Engineer: The target is the POTRA domain of cell division protein DivIB from Pediococcus pentosaceus: SRVQKFSVSGNKRVSTAKILKNVSIKKNDVILTSIFKEGKFENNLLKKNTDIKDATVSISWSGKVKIKVKEN

The starting antibody Fv, numbered sequentially along each chain, is: VH: QVQLVQSGAEVKKPGASVKVSCKASGYTFTEYNINWMRQAPGQGLEWMGWIRPRRGETTYADKFQGRVTFTLDTSISTAYMELSRLRSDDTAVYYCARIDEDLGAFAYWGQGTLVTVSS VL: DVVMTQSPLSLPVTLGQPASISCRSSQSLVNSYGYIFLHWYLQKPGQSPQLLIYLVSNRASGVPDRFSGSGSGTDFTLKISRVEAEDVGVYYCMQNVESRYTFGQGTKLEIK

Modelled complex:
């Protein structure tokens, strides 16, 4: 019932570390409060990273977070 | 304050289409799904589906698959529901609604839009 | 899809008396992480539905404490300890345990 792991893809110039910092999802975050916030997390990435054109954040009930980005 | 304001009542003939709008305010439109429900006169609520504003991803209830289309205009924070090949049993009040992320439930509802289908 | 079944569908009640509404689901509403995605809405005459109870037993803001929810698994109950005139309307249970949501048929509460 908590965030367990992350998968980041589609980035070439923006580091994985920077994406994870700016998405504002942390390991052990409660899944319930996170699952309805996928759009908010996507917007966080777009606001903080002008090099990111589009972002998709998917949170599963198993605690897996997938982050896919498209760079400018 | 979160607010969902819908377009006005519509009268349509069988076989036509109707497009209902839902204008959102008080929050960042692209962060939350818009859900659509309907309620025929004297009947219960039916969930029709949702649309995710950022990517336009949709999920439709099986009953409406093939006849309903959800769309968006993010520049004016507005969602649309279009129902085609209307029948008299599509006469209903149509609602848009949004989940409150902390409650996990529909805390925010539009005022409803009556669509009457008659010959 | 998960089928939600309410009983009774019509509930005439004397002012000041208790009322109880049952909601049963065709499958468990408990997800693999222990959350139960069952909610109750009240639709007063001429109004949009309003959230009454979320996640089985939590009252939405402004909902009087005479309303309570309970249940687990597939069987859920909404109780009103003392019915007031403003409680008239149609009560719906709803599940959103996964991506496809369903409502019960509704229970019309009216003062006899």
């Amino acid at each position: 019932s908590r965030v367990q792991k992350f998968s980041v893809s589609g980035n070439k110039r923006v580091s994985t570390a920077k994406i994870l910092k700016n998405v504002s999802i942390k390991k052990n975050d409660v899944i319930l409060t996170s699952i309805f916030k996928e759009g908010k997390f996507e917007n966080n990435l777009l606001k903080k990273n002008t090099d990111i054109k589009d972002a998709t954040v998917s949170i599963s009930w198993s605690g897996k977070v997938k982050i896919k980005v498209k760079e400018n | 304050q979160v607010q969902l304001v819908q377009s006005g009542a519509e009268v349509k003939k069988p076989g036509a289409s109707v497009k209902v709008s839902c204008k959102a305010s008080g929050y960042t439109f692209t962060e939350y799904n818009i859900n659509w429900m309907r309620q025929a006169p004297g009947q219960g609520l039916e969930w029709m589906g949702w649309i995710r504003p950022r990517r336009g991803e949709t999920t439709y209830a099986d009953k409406f698959q093939g006849r309903v289309t959800f769309t968006l205009d993010t520049s004016i924070s507005t969602a649309y529901m279009e129902l085609s090949r209307l029948r008299s049993d599509d006469t209903a009040v149509y609602y848009c609604a949004r989940i409150d992320e902390d409650l996990g439930a529909f805390a925010y509802w539009g005022q409803g839009t009556l669509v009457t289908v008659s010959s | 899809d998960v089928v939600m079944t309410q009983s009774p569908l019509s509930l005439p009640v004397t002012l000041g008396q208790p009322a109880s509404i049952s909601c049963r689901s065709s499958q468990s509403l408990v997800n693999s992480y222990g959350y139960i995605f069952l909610h109750w809405y009240l639709q007063k005459p001429g109004q949009s539905p309003q959230l009454l109870i979320y996640l089985v037993s939590n009252r939405a803001s402004g909902v009087p404490d005479r309303f309570s929810g309970s249940g687990s698994g597939t069987d859920f109950t909404l109780k009103i300890s003392r019915v007031e005139a403003e409680d008239v309307g149609v009560y719906y249970c709803m599940q959103n345990v996964e991506s496809r949501y369903t409502f019960g048929q509704g229970t019309k509460l009216e003062i006899k």

How does it sit?

Analyst: Structures and outcomes here are all computed, with nothing measured in a lab. In CDR-H2, heavy R52, R54 and R55 form salt bridges with target E38, E42 and D54, respectively. Heavy E31 hydrogen-bonds to target N43, and heavy E101 pairs with target K40. Heavy I99 and light F37 rest against target F36, while light Y33, Y35 and F37 cover the patch around target L32 and W61.

Engineer: Do heavy R55N, heavy E101D and light E98Q do anything to binding at all?

Analyst: Yes, they are predicted to weaken it. No reliable pose emerges, so the new contacts are unknown. Heavy N55 lacks the charge that paired with target D54, which may contribute.

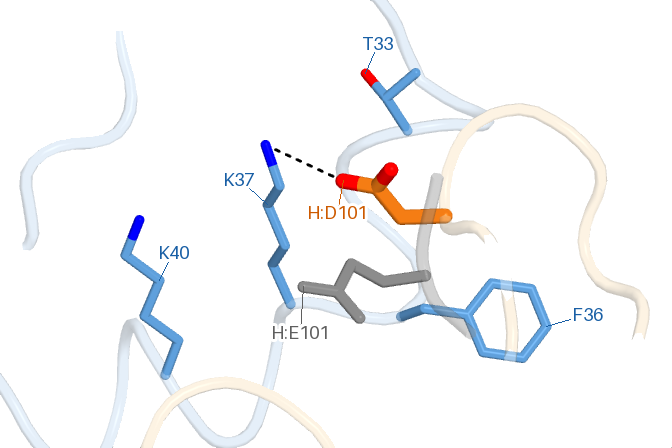
Heavy E101D is shown with target T33, F36, K37 and K40, with the old side chain gray, the new orange and the target's residues blue. These views use one predicted model apiece and draw its polar contacts as dashes; the text counts only contacts that most of the models share.

Engineer: What verdict would you give heavy R55N and E101D with light N31D instead?

Analyst: Unfavourable; predicted binding goes down, again without a dependable pose. Light N31 only grazed target W61. The shared heavy edits are suspects, but neither is isolated.

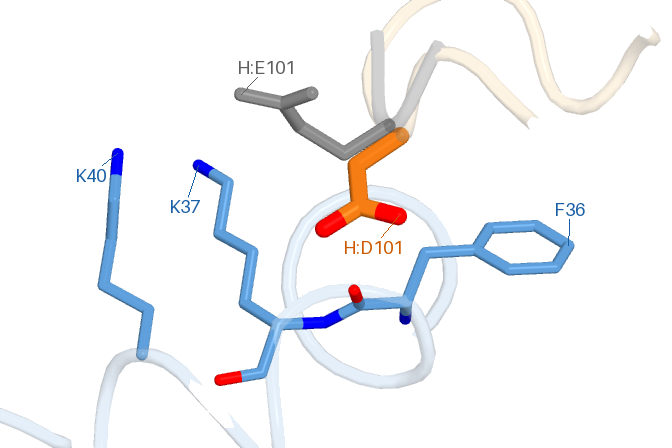
Heavy E101D is laid onto the earlier design's pose beside target F36, K37 and K40.

Engineer: Any binding penalty from heavy R54T with light N31S and Y35V?

Analyst: Yes, a predicted penalty, and the placement is uncertain. Threonine cannot reproduce heavy R54's salt bridge to target E42, and valine offers less surface than light Y35 laid against target L32. Either could matter.

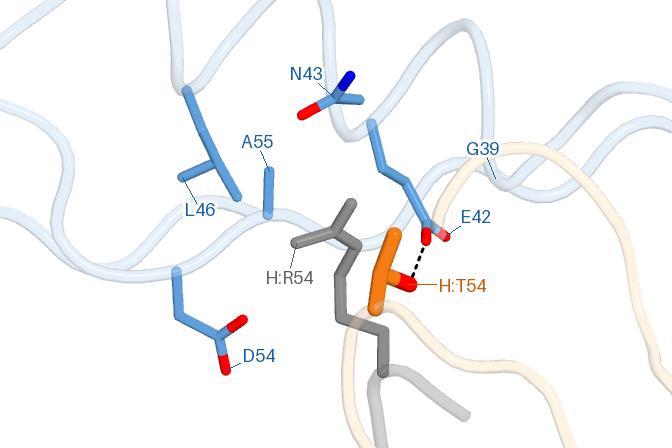
Heavy R54T is shown with target E42, N43, L46 and D54.

Engineer: Does combining heavy R52E and I99L with light Y35M gain or lose affinity?

Analyst: It loses predicted affinity, so the start remains the incumbent. Reversing heavy R52's charge plausibly repels target E38. Without a trustworthy pose, I cannot say how the other replacements fit target F36 and L32.

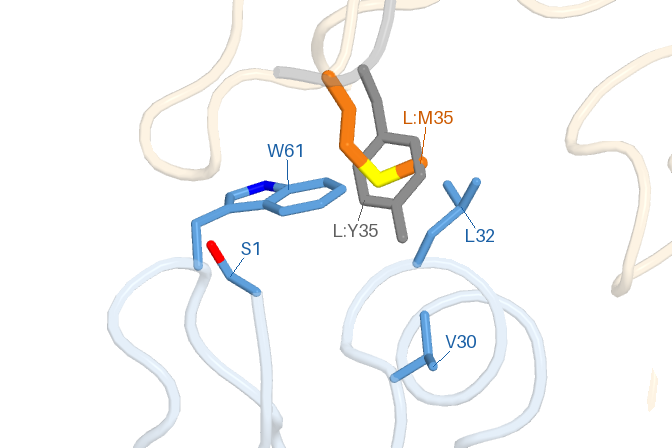
Light Y35M is shown with target S1, V30, L32 and W61.

Engineer: Do heavy E101D and L103N with light S99F undermine what the incumbent does well?

Analyst: No, they build on it with a large predicted gain, and all three carry forward. In CDR-L3, light F99 packs against target F36, where serine made no lasting contact. In CDR-H3, the shorter heavy D101 keeps the salt bridge to target K40 and adds a backbone hydrogen bond to target K37. Heavy D102 now pairs with that same K37, and heavy N103 brushes target F36, though light F37 leaves target L32. Aromatic packing and a better-seated loop may both help.

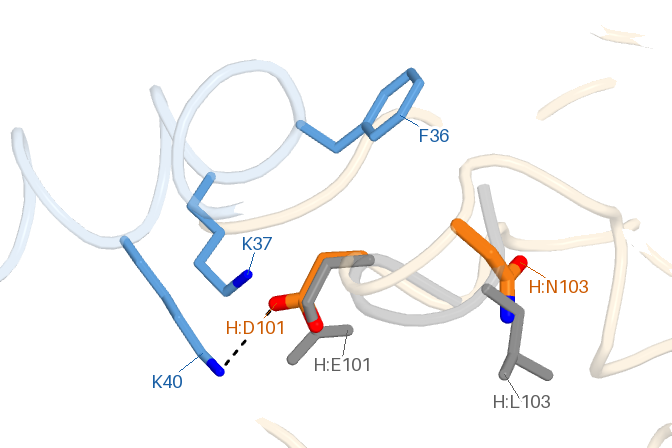
Heavy E101D and L103N are shown with target F36, K37 and K40.

Engineer: Summarise the binding consequence of heavy T30V and R54N with light F99M.

Analyst: Reduced binding is predicted. Heavy N54 hydrogen-bonds to target E42 but gives up the salt bridge and the packing against target L46. Heavy V30 meets target N43 and light M99 touches target I35 and F36, apparently without compensating.

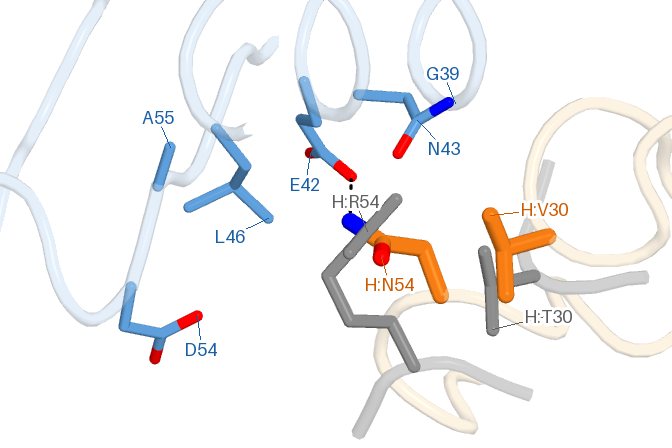
Heavy R54N and T30V are shown with target E42, N43 and L46.

Engineer: Do heavy R55N and A105S with light F99Y affect binding at all?

Analyst: Yes, they weaken it greatly in the prediction. Heavy N55 loses arginine's hydrogen bond to target T56, and heavy 105 makes no stable contact either way. Light Y99 keeps target F36 and adds a hydrogen bond to target I35's backbone. These modest changes hardly explain so large a drop.

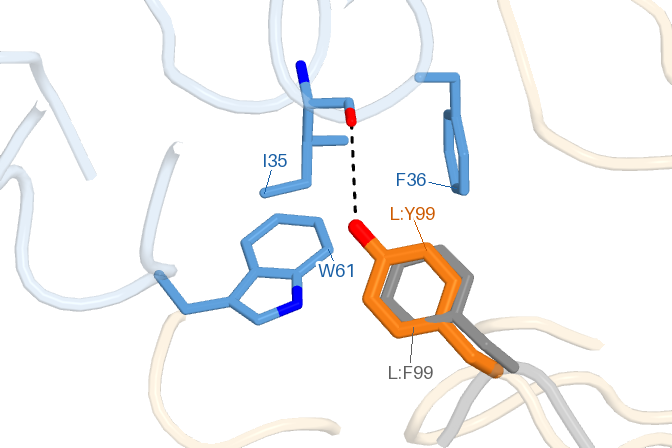
Light F99Y is shown with target I35, F36 and W61.

Engineer: What is your verdict on heavy R54L with light Y33V and L55W?

Analyst: Very unfavourable; modelled binding falls sharply, and no convincing pose remains. Heavy L54 cannot form a salt bridge with target E42, and light V33 lacks the ring that lay against target S1, W61 and S62. Light W55 adds bulk where leucine skimmed target L32, to unknown effect.

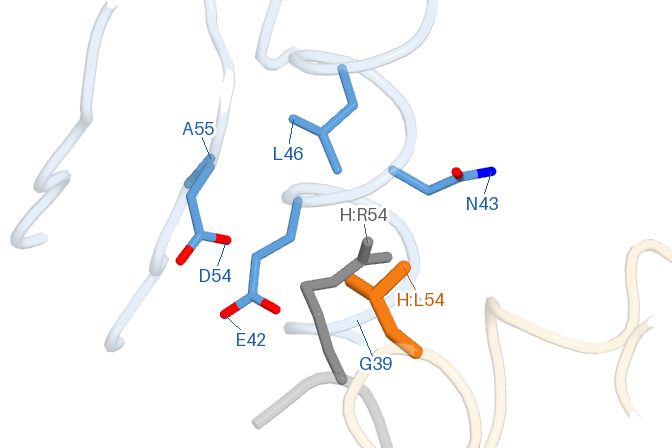
Heavy R54L is shown with target E42, N43, L46 and D54.

Engineer: Any penalty from heavy D102T with light L29P and N96M?

Analyst: None; it's a predicted bonus, and this becomes the incumbent. Light M96 packs against target F36, which asparagine only grazed, and a nonpolar side chain plausibly suits that ring better. Heavy T102 gives up the salt bridge to target K37, so that pair looks dispensable. Light P29 makes no lasting contact. Elsewhere, heavy T30 hydrogen-bonds to target N43, and heavy R54 reaches target D54 and the backbone of target A55. No single edit can take the credit.

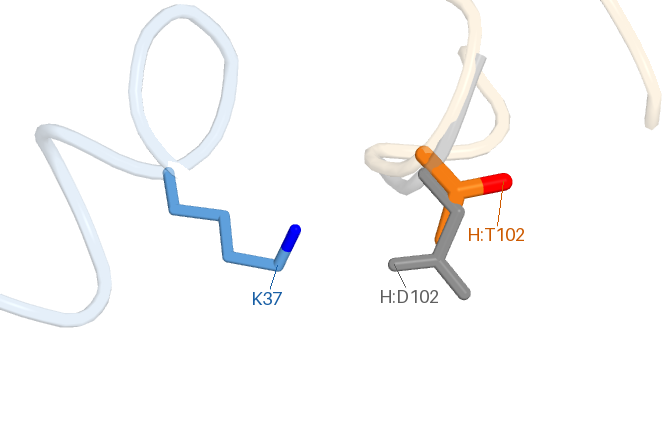
Heavy D102T is shown with target K37.

Engineer: Do heavy R52N and N103V with light F99I gain or lose affinity against that incumbent?

Analyst: They lose a great deal of predicted affinity. Heavy N52 drops the salt bridge to target E38, which heavy R55 picks up, while heavy R54 loses target L46 and A55. Light I99 touches target I35 instead of F36, and heavy V103 sits clear. Both the charge network and the aromatic packing seem disturbed.

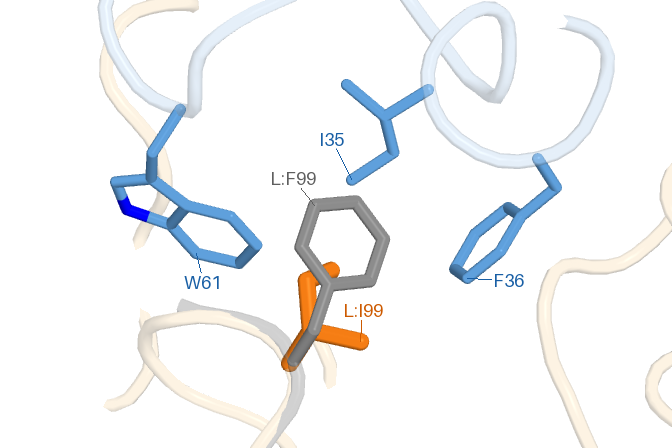
Light F99I is shown with target I35, F36 and W61, with the old binder laid onto the new pose.

Engineer: Do heavy Y32S, N33T and R55S undermine the incumbent?

Analyst: Yes, severely, by the prediction. In CDR-H1, heavy Y32 packed against and hydrogen-bonded to target K40, while heavy R55 engaged target E42, A55 and T56. The serines keep none of this, probably being too short. Heavy 33 has no regular partner before or after.

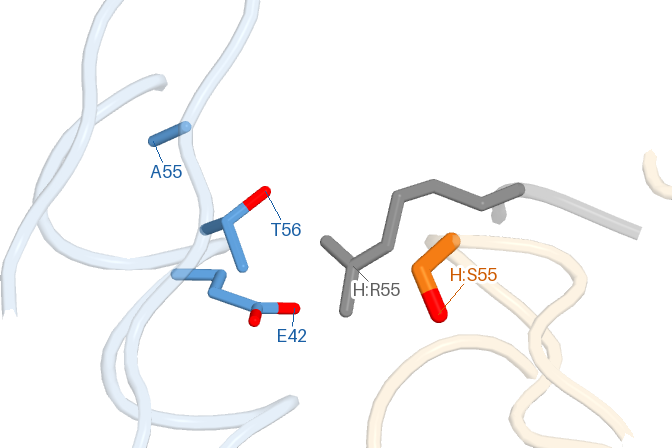
Heavy R55S is shown with target E42, A55 and T56.

Engineer: Summarise the consequence of heavy R55N and N103M with light F37Y.

Analyst: Much reduced binding is expected. Light Y37 adds a hydrogen bond to target L32's backbone, and light Y33 and Y35 reach target I31. But heavy N55 and M103 fall out of contact, and heavy T30, R54 and D101 each lose an interaction. Extra light-chain contact apparently cannot offset that.

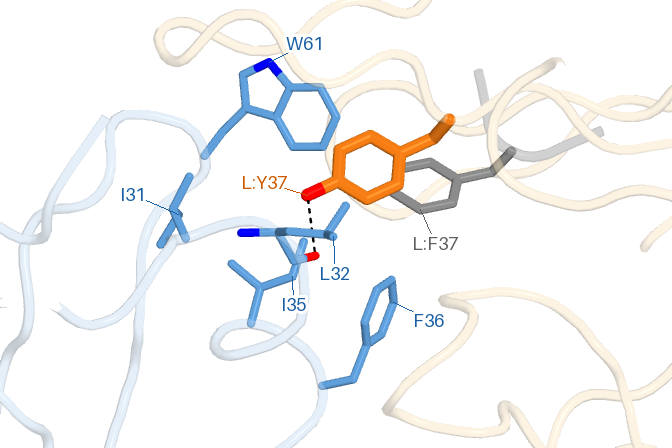
Light F37Y is shown with target I31, L32, I35, F36 and W61.

Engineer: Do heavy R55S, D101E and N103I do anything to binding?

Analyst: Yes, they are predicted to weaken it greatly. Heavy S55 and I103 hold no stable contacts, and heavy R54 lets go of target D54 and A55. Heavy E101 still pairs with target K40 but loses the packing against target F36 and the backbone bond to target K37, suggesting that length matters alongside charge.

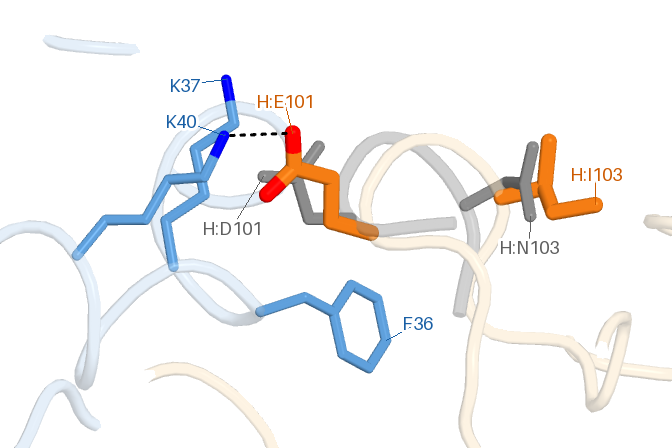
Heavy D101E and N103I are shown with target F36, K37 and K40.

Engineer: What verdict would you give heavy R54F with light F37I and F99W?

Analyst: Unfavourable; computed binding goes down. Heavy F54 keeps target L46 but loses the polar links to target E42, D54 and A55. Light I37 retains target W61 while losing L32 and F36. Light W99 spans target I35 and F36 without rescuing the combination.

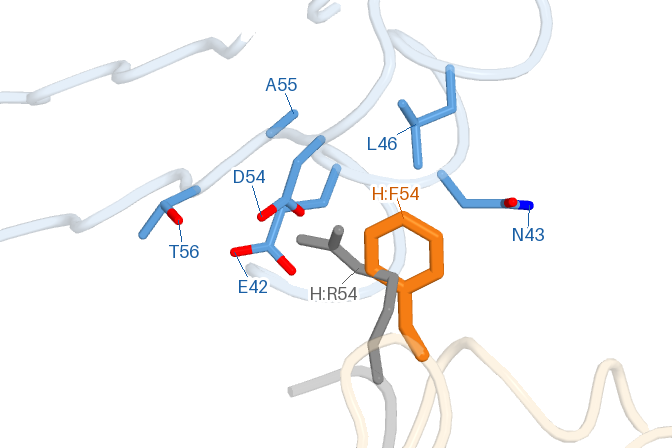
Heavy R54F is shown with target E42, L46, D54 and A55.

Engineer: Any penalty from heavy Y32S and R55S with light F99S?

Analyst: Yes, a predicted penalty. Heavy S32 loses target K40, heavy S55 loses target E42, A55 and T56, and light S99 loses target F36. Small side chains probably cannot span these gaps, though the contacts don't explain why this drop is milder than in the other heavy R55S trials.

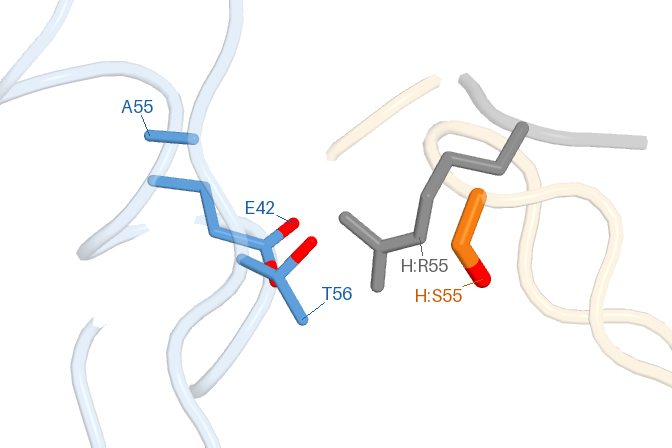
Heavy R55S is shown beside target E42, A55 and T56.

Engineer: Which design is best overall?

Analyst: The incumbent carrying heavy E101D, D102T and L103N with light L29P, N96M and S99F. It is predicted to bind far better than the start, with a confidently modelled interface.

Its sequence is: VH: QVQLVQSGAEVKKPGASVKVSCKASGYTFTEYNINWMRQAPGQGLEWMGWIRPRRGETTYADKFQGRVTFTLDTSISTAYMELSRLRSDDTAVYYCARIDDTNGAFAYWGQGTLVTVSS VL: DVVMTQSPLSLPVTLGQPASISCRSSQSPVNSYGYIFLHWYLQKPGQSPQLLIYLVSNRASGVPDRFSGSGSGTDFTLKISRVEAEDVGVYYCMQMVEFRYTFGQGTKLEIK

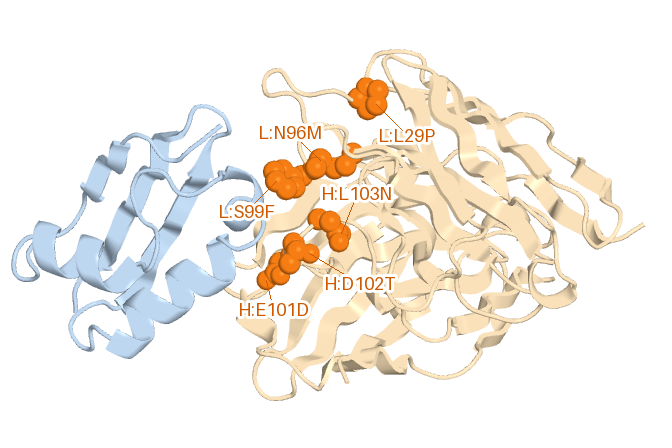
The final complex shows the target in pale blue and the binder in pale orange, with side chains that differ from the start as orange spheres.

Engineer: What does this target want from a binder?

Analyst: The predictions favour long, positive arginines at heavy 52, 54 and 55, facing target E38, E42 and D54. Around target K37, K40 and N43, they favour acids and hydrogen-bonding groups: heavy T30, E31, Y32 and the short D101. Target F36 suits a nonpolar surround of heavy I99 and light F37, M96 and F99, with light Y33 and Y35 covering target W61.

They argue against neutralising or reversing those arginines, shrinking the contacting aromatics, or replacing light F99, even with another ring. Every trial doing so fares worse, although edits always come in groups, so each position's preference remains an inference.